# Editing a nanobody against a Prevotellaceae DUF3791 protein

The target, a DUF3791 domain-containing protein: MDAKLKDMAEYIVIAIHEFAKRHQLEEEQAYRYLNHYKAIDFLENQYDVAHTQSFDDIIEGLTALCQRHGGALV

The starting nanobody: EVQLVESGGGLVQAGGSLRLSCAASGFIFSNSGMGWYRQAPGKQRVVVASIGSNGFKEYPDSVKGRFTISRDNAKNTVYLQMNSLKPEDTAVYYCAKADTDEVGKRHWGQGTQVTVSS

This is the structural model for those sequences.
Amino acid sequence: MDAKLKDMAEYIVIAIHEFAKRHQLEEEQAYRYLNHYKAIDFLENQYDVAHTQSFDDIIEGLTALCQRHGGALV
Amino acid sequence: EVQLVESGGGLVQAGGSLRLSCAASGFIFSNSGMGWYRQAPGKQRVVVASIGSNGFKEYPDSVKGRFTISRDNAKNTVYLQMNSLKPEDTAVYYCAKADTDEVGKRHWGQGTQVTVSS
């Protein structure tokens, strides 16, 4: 795995963990929710910008993104 | 104005069942994700069921298989069927809607108390 792919994978795992903490979810639950609403795809496609921001800002943005696609978590 | 009104709470013995209802008004119900949260004394309010506008349902493991969320878009109502209730399920249960232009803005009902006796 090249260095950028490894860094991106680690970032996504951490983002899932932080999202789970924010919403009081189990990590697998957070993954299923984020994946269903295409938030994992968003992180992959926007990694270069996303990883430069605080996790508080990213999690707020993921929450809003999921909500815009019909997600229930607030 | 958004209104969410929970009902169906009460006292029930362990192993029993309750069905909560949340009547919603003031928004396009079919476009919104809906959730049930609970708050036990001294604890944070946590999600126990969510249902997206497309019907995608999600539950924590602690209630999976016992709790079922559903929605009836014709009646602007979301339900929580709670089976095999345990004393640890004792809490105030809140209905919540998503779908806002403001991130983190929440619309909550007044809550309905569920008490499960051992």

The site combined target helices carrying Gln29, Arg32, Tyr33, His36, Tyr37, Ala64 and Gln67 with two loop stretches, Gln24 to Glu26 and Gly70 to Val74. The nanobody's CDR2 loop lay against the first of these helices, and its Ser53 made a backbone-to-backbone hydrogen bond with target Gly70. CDR3 met the end of the target chain, while framework residues reached both loop stretches.

All structures and binding effects here were predicted by computation, not measured in a laboratory. Each round edited the baseline, meaning the best design so far.

## Round 1: glutamate 58 to asparagine

In CDR2, Glu58 rested against target Gln29 and formed a salt bridge with target Arg32. With asparagine, the nanobody was predicted to bind far more weakly. It could not be placed reliably on the target, perhaps because a neutral amide cannot replace that charge pairing.

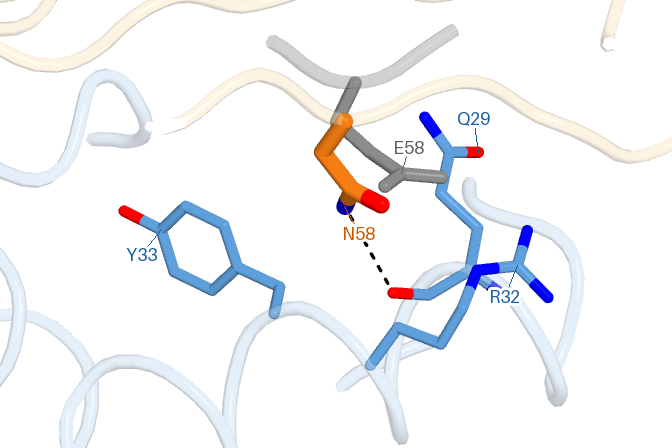
Glutamate 58 to asparagine, with the old side chain gray, the new one orange, and target Gln29, Arg32 and Tyr33 blue. These views use one predicted model apiece and draw its polar contacts as dashes; only those that persist from model to model count as bonds in the text.

## Round 2: arginine 106 to valine

Arg106 in CDR3 lay against target Val74 and hydrogen-bonded to its backbone, but also sat near the positive target Arg22. Valine brought a large predicted gain and became part of the baseline.

Val106 still touched target Val74, now joined by the nanobody's framework Tyr37 and Trp108, while its Ala98 lost contact with target Ala72. Removing the repulsion and forming a hydrophobic cluster probably outweighed the lost hydrogen bond.

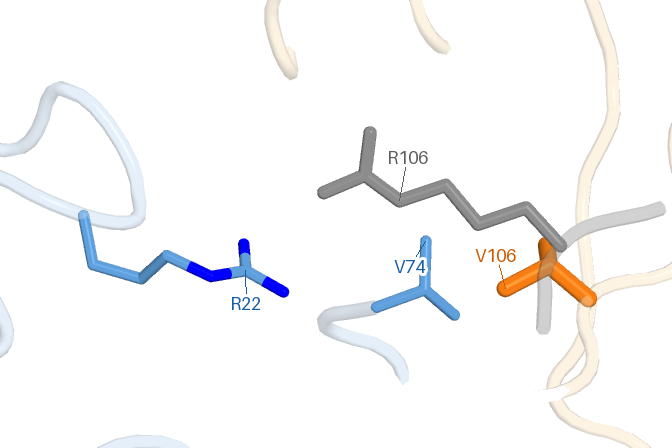
Arginine 106 to valine, with target Arg22 and Val74.

## Round 3: valine 103 to tyrosine and valine 106 to phenylalanine

Within CDR3, Val103 grazed target Ala64 and Val106 sat against target Val74. Making both aromatic left predicted affinity far lower, with no dependable binding arrangement. The rings may have been too bulky, though neither edit could be blamed alone.

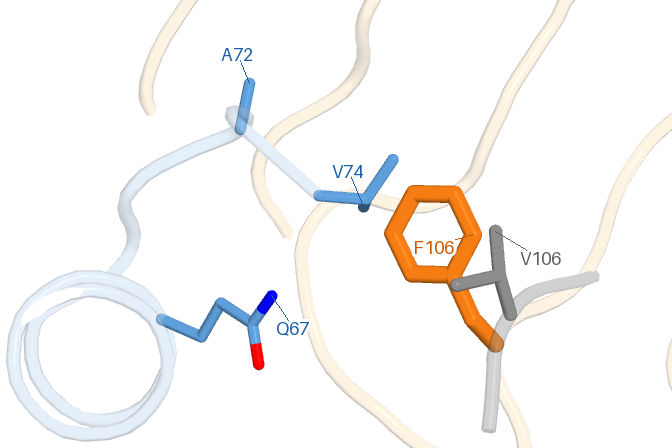
Valine 106 to phenylalanine, overlaid on the baseline pose with target Gln67, Ala72 and Val74.

## Round 4: phenylalanine 56 to threonine

The ring of CDR2's Phe56 nestled among target Tyr33, His36 and Tyr37. The threonine variant was predicted to bind much worse. Thr56 kept only the His36 contact, although nanobody Asn54 gained a hydrogen bond to target Tyr37. A small polar side chain apparently covered too little of this aromatic patch.

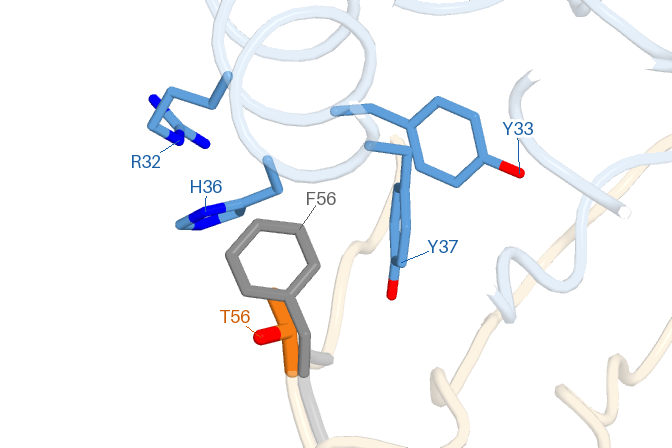
Phenylalanine 56 to threonine, with target Arg32, Tyr33, His36 and Tyr37.

## Round 5: glycine 52 to glutamine

Gly52 in CDR2 only brushed target Tyr37 and Gly70. Glutamine produced a large predicted loss, and the complex became uncertain. A long side chain here may have crowded the neighboring backbone pairing of nanobody Ser53 with target Gly70.

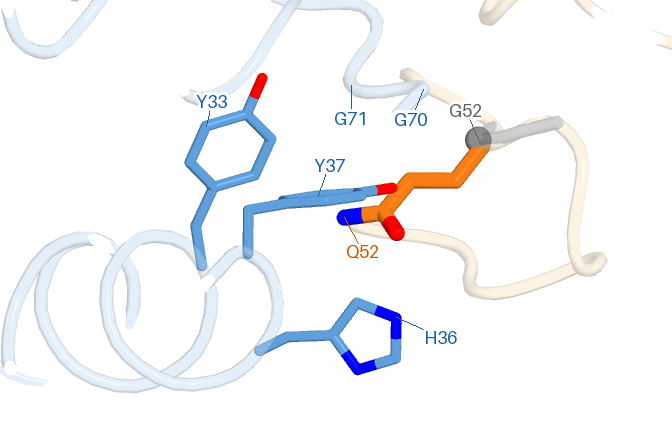
Glycine 52 to glutamine, overlaid on the baseline pose near target Tyr37 and Gly70.

## Round 6: alanine 98 to glutamine

In the baseline, CDR3's Ala98 leaned on target Gln67. Predicted affinity was much lower with glutamine. No trustworthy contacts emerged, but a space suited to a methyl group might not hold a longer, polar chain.

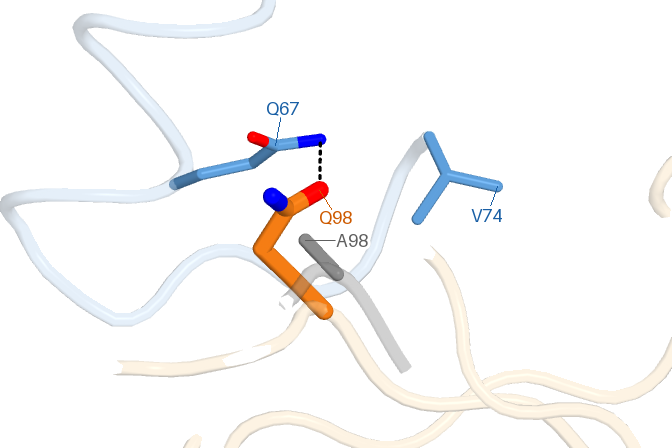
Alanine 98 to glutamine, with target Gln67 and Val74.

## Round 7: glycine 33 to arginine

Gly33 in CDR1 skimmed target Gly70, Gly71 and Ala72. The arginine variant was predicted to bind far more weakly and had no clear placement. Glycine lets backbones approach closely, and arginine probably obstructed that approach.

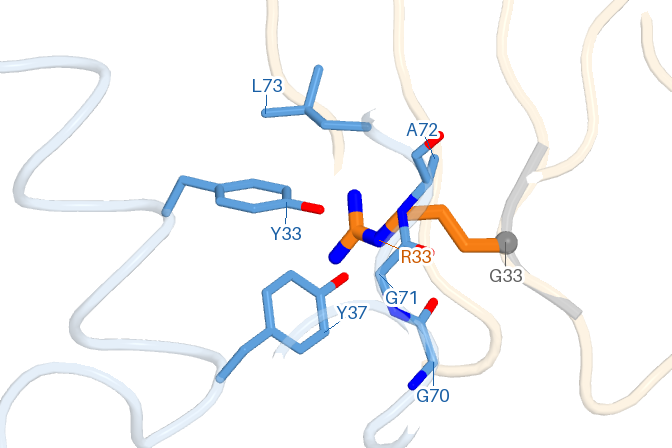
Glycine 33 to arginine, overlaid on the baseline pose near target Gly70 to Leu73.

## Round 8: alanine 98 to histidine

Nanobody Ala98, still against target Gln67, was next given a ring. The result was a large predicted loss, without a reliable model of the complex. Histidine and glutamine differ in shape, so their shared bulk or polarity was the likely problem.

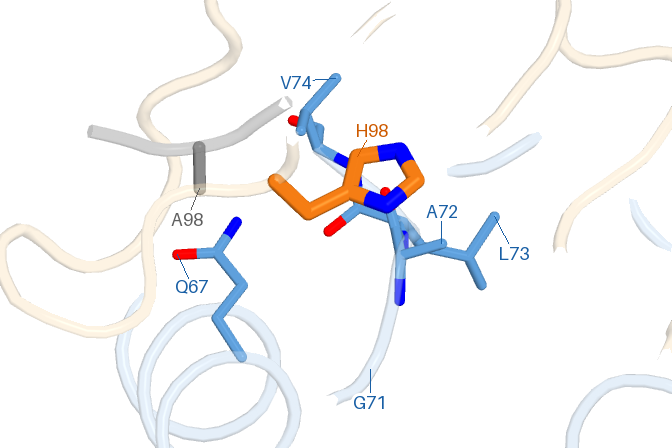
Alanine 98 to histidine, overlaid on the baseline pose with target Gln67 and Gly71 to Val74.

## Round 9: asparagine 54 to arginine

Asn54 in CDR2 hydrogen-bonded to target His36. With arginine, the design was predicted to bind far worse, and its position on the target was unresolved. The long, positive side chain was plausibly a poor substitute in a short-range polar contact.

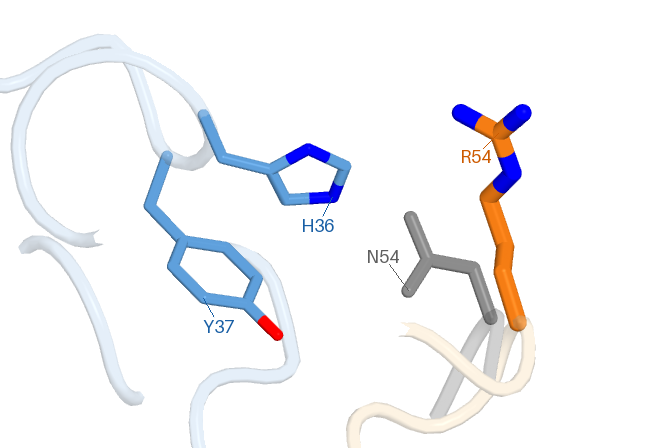
Asparagine 54 to arginine, overlaid on the baseline pose with target His36 and Tyr37.

## Round 10: glycine 33 to leucine

This edit put a hydrophobic side chain where nanobody Gly33 lightly met target Gly70 to Ala72. Predicted affinity was far lower, and no convincing complex formed. Since leucine is uncharged, size looked a better explanation than charge at this position.

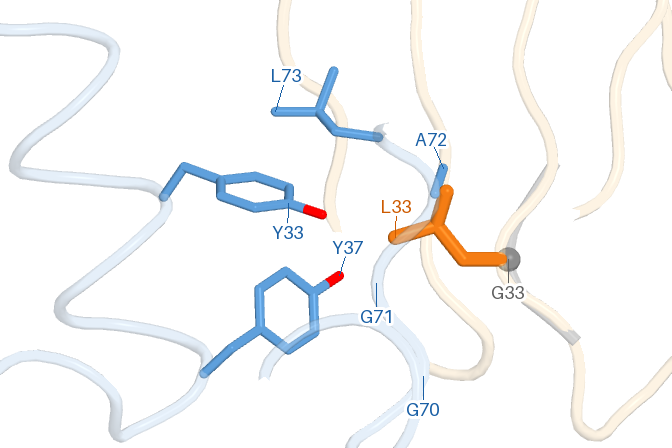
Glycine 33 to leucine, overlaid on the baseline pose near target Gly70 to Leu73.

## Round 11: glycine 33 to alanine

Alanine added just a methyl group to nanobody Gly33, facing the same target loop. Even this caused a large predicted loss. Ala33 made contact with target Gly71 and Ala72, so the contacts alone did not explain the result. The methyl may have strained a close fit, or the backbone may have needed glycine's flexibility.

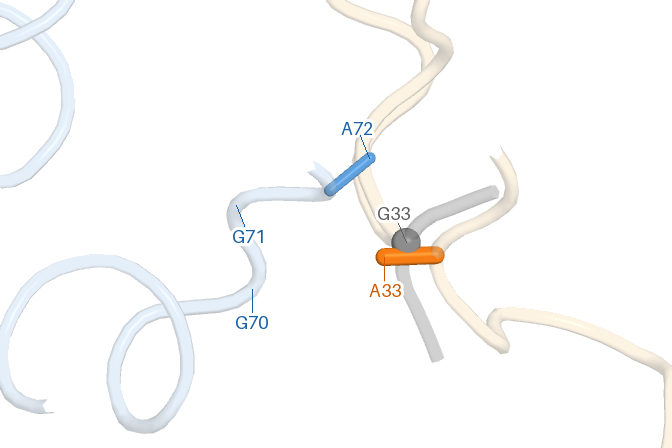
Glycine 33 to alanine, with target Gly70, Gly71 and Ala72.

## Round 12: serine 50 to arginine

Ser50 in CDR2 made glancing contact with target Tyr33, Ala72 and Leu73. The arginine variant was predicted to bind much more weakly. Its interface could not be modelled with confidence, possibly because the gap between the target's helix and tail was too tight for arginine.

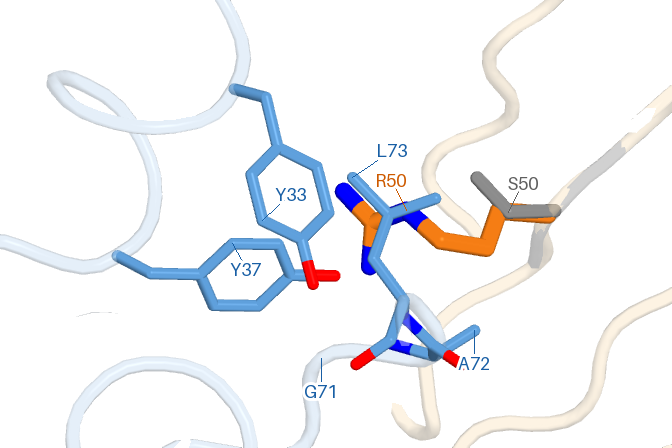
Serine 50 to arginine, overlaid on the baseline pose near target Tyr33, Ala72 and Leu73.

## Round 13: glycine 33 to asparagine

Here a polar amide replaced nanobody Gly33 alongside target Gly70 to Ala72. The design was predicted to bind far worse and found no settled orientation. Charged, hydrophobic, small and polar replacements had now fared alike, suggesting that any side chain was unwelcome.

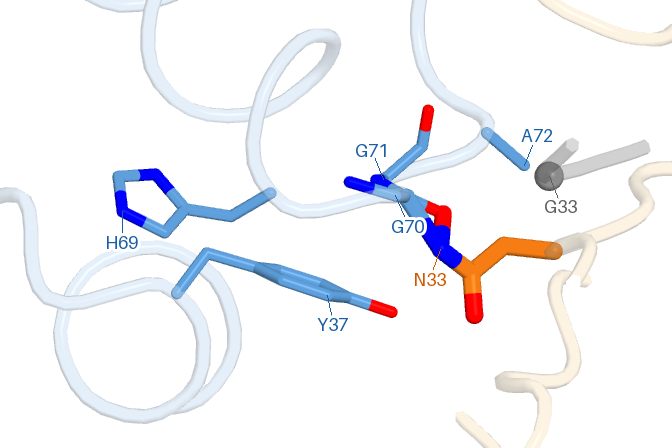
Glycine 33 to asparagine, with target Tyr37 and His69 to Ala72.

## Round 14: asparagine 54 to aspartate

Nanobody Asn54, the hydrogen-bond partner of target His36, became an acid of nearly the same shape. Predicted affinity was higher, and the edit joined Val106 in the baseline.

Asp54 kept the hydrogen bond, and nanobody Glu58 now also packed against target Arg32. Unlike arginine, aspartate preserves asparagine's reach, and its negative charge may have suited the histidine better.

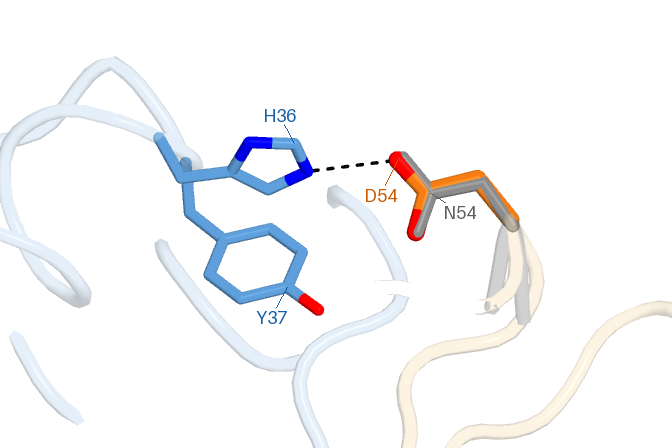
Asparagine 54 to aspartate, with target His36 and Tyr37.

## Round 15: glycine 52 to alanine

A methyl group went onto nanobody Gly52, which lightly touched target Tyr37 and Gly70. A large predicted loss followed.

Ala52 pressed against target Tyr37. New hydrogen bonds linked the backbones of nanobody Gly33 and target Gly70, and nanobody Gln44 to target Gln24, while nanobody Glu58 lost its packing against target Arg32. These changes did not readily explain the loss, though the glutamine result also suggested a need for glycine's size or flexibility.

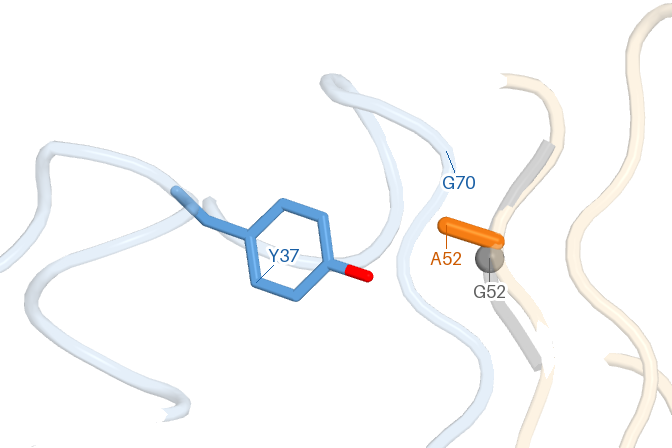
Glycine 52 to alanine, with target Tyr37 and Gly70.

## Round 16: isoleucine 51 to valine and glutamate 58 to aspartate

Two CDR2 residues each lost a carbon: Ile51, which grazed target Ala72, and Glu58, which lay against target Arg32 in a salt bridge. The variant was predicted to bind more tightly, and both edits entered the baseline.

Val51 remained a marginal contact, Asp58 kept the salt bridge, and nanobody Phe56 gained contact with target Arg32. Neither edit could be credited alone, but the contrast with asparagine in round 1 suggested that charge mattered more than length at position 58.

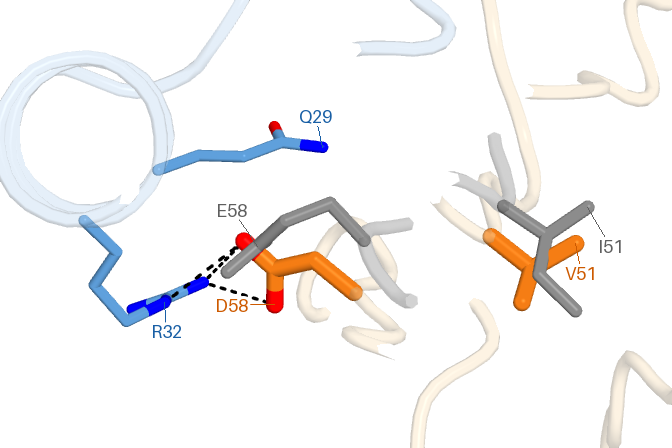
Isoleucine 51 to valine and glutamate 58 to aspartate, with target Gln29 and Arg32.

## Round 17: glycine 52 to tryptophan and aspartate 54 to glutamate

Nanobody Gly52 brushed target Tyr37 and Gly70, while nanobody Asp54 hydrogen-bonded to target His36. Enlarging both made predicted affinity far lower and left no credible pose. Tryptophan was the likelier cause, given the other results at position 52, but glutamate was never tried alone.

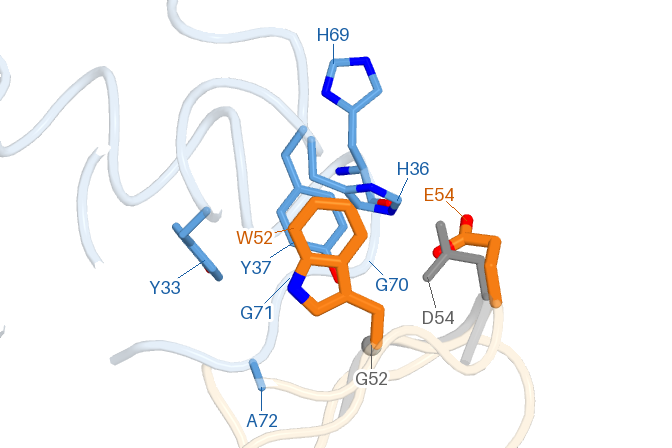
Glycine 52 to tryptophan and aspartate 54 to glutamate, overlaid on the baseline pose near target His36, Tyr37 and Gly70.

## The design with Val51, Asp54, Asp58 and Val106

The round 16 design was the best of the series and was predicted to bind far more tightly than the start.

Its sequence: EVQLVESGGGLVQAGGSLRLSCAASGFIFSNSGMGWYRQAPGKQRVVVASVGSDGFKDYPDSVKGRFTISRDNAKNTVYLQMNSLKPEDTAVYYCAKADTDEVGKVHWGQGTQVTVSS

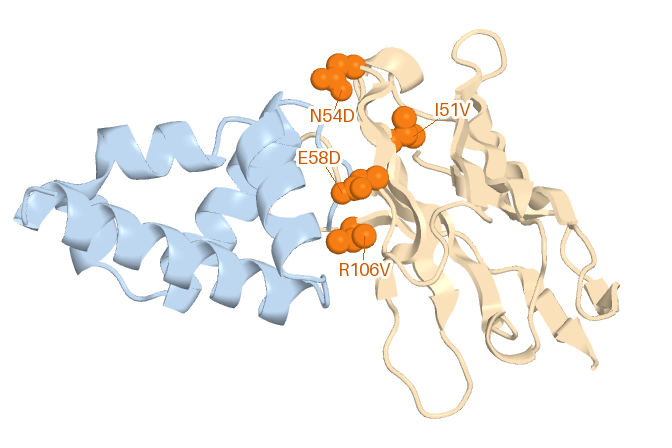
The whole final complex, with the target pale blue, the nanobody pale orange and the side chains that differ from the start as orange spheres.

## What this target wants from a binder

The predictions favored a CDR2 matched to the target helix: a short acid at 54 for target His36, an aromatic ring at 56 against target Arg32, His36 and Tyr37, and a negative charge at 58 for target Arg32. Around target Val74, they favored a compact hydrophobic residue at nanobody position 106, supported by framework Tyr37 and Trp108, over a positive one near target Arg22.

Where the target's tail paired with the backbone of nanobody Ser53, the predictions favored keeping nearby binder residues small: glycine at 33 and 52, serine over arginine at 50, and alanine at 98. They argued against neutralizing position 58, removing the ring at 56, placing arginine at 54, or treating a light contact as room to fill. At the two glycines, even a methyl group carried a large predicted cost.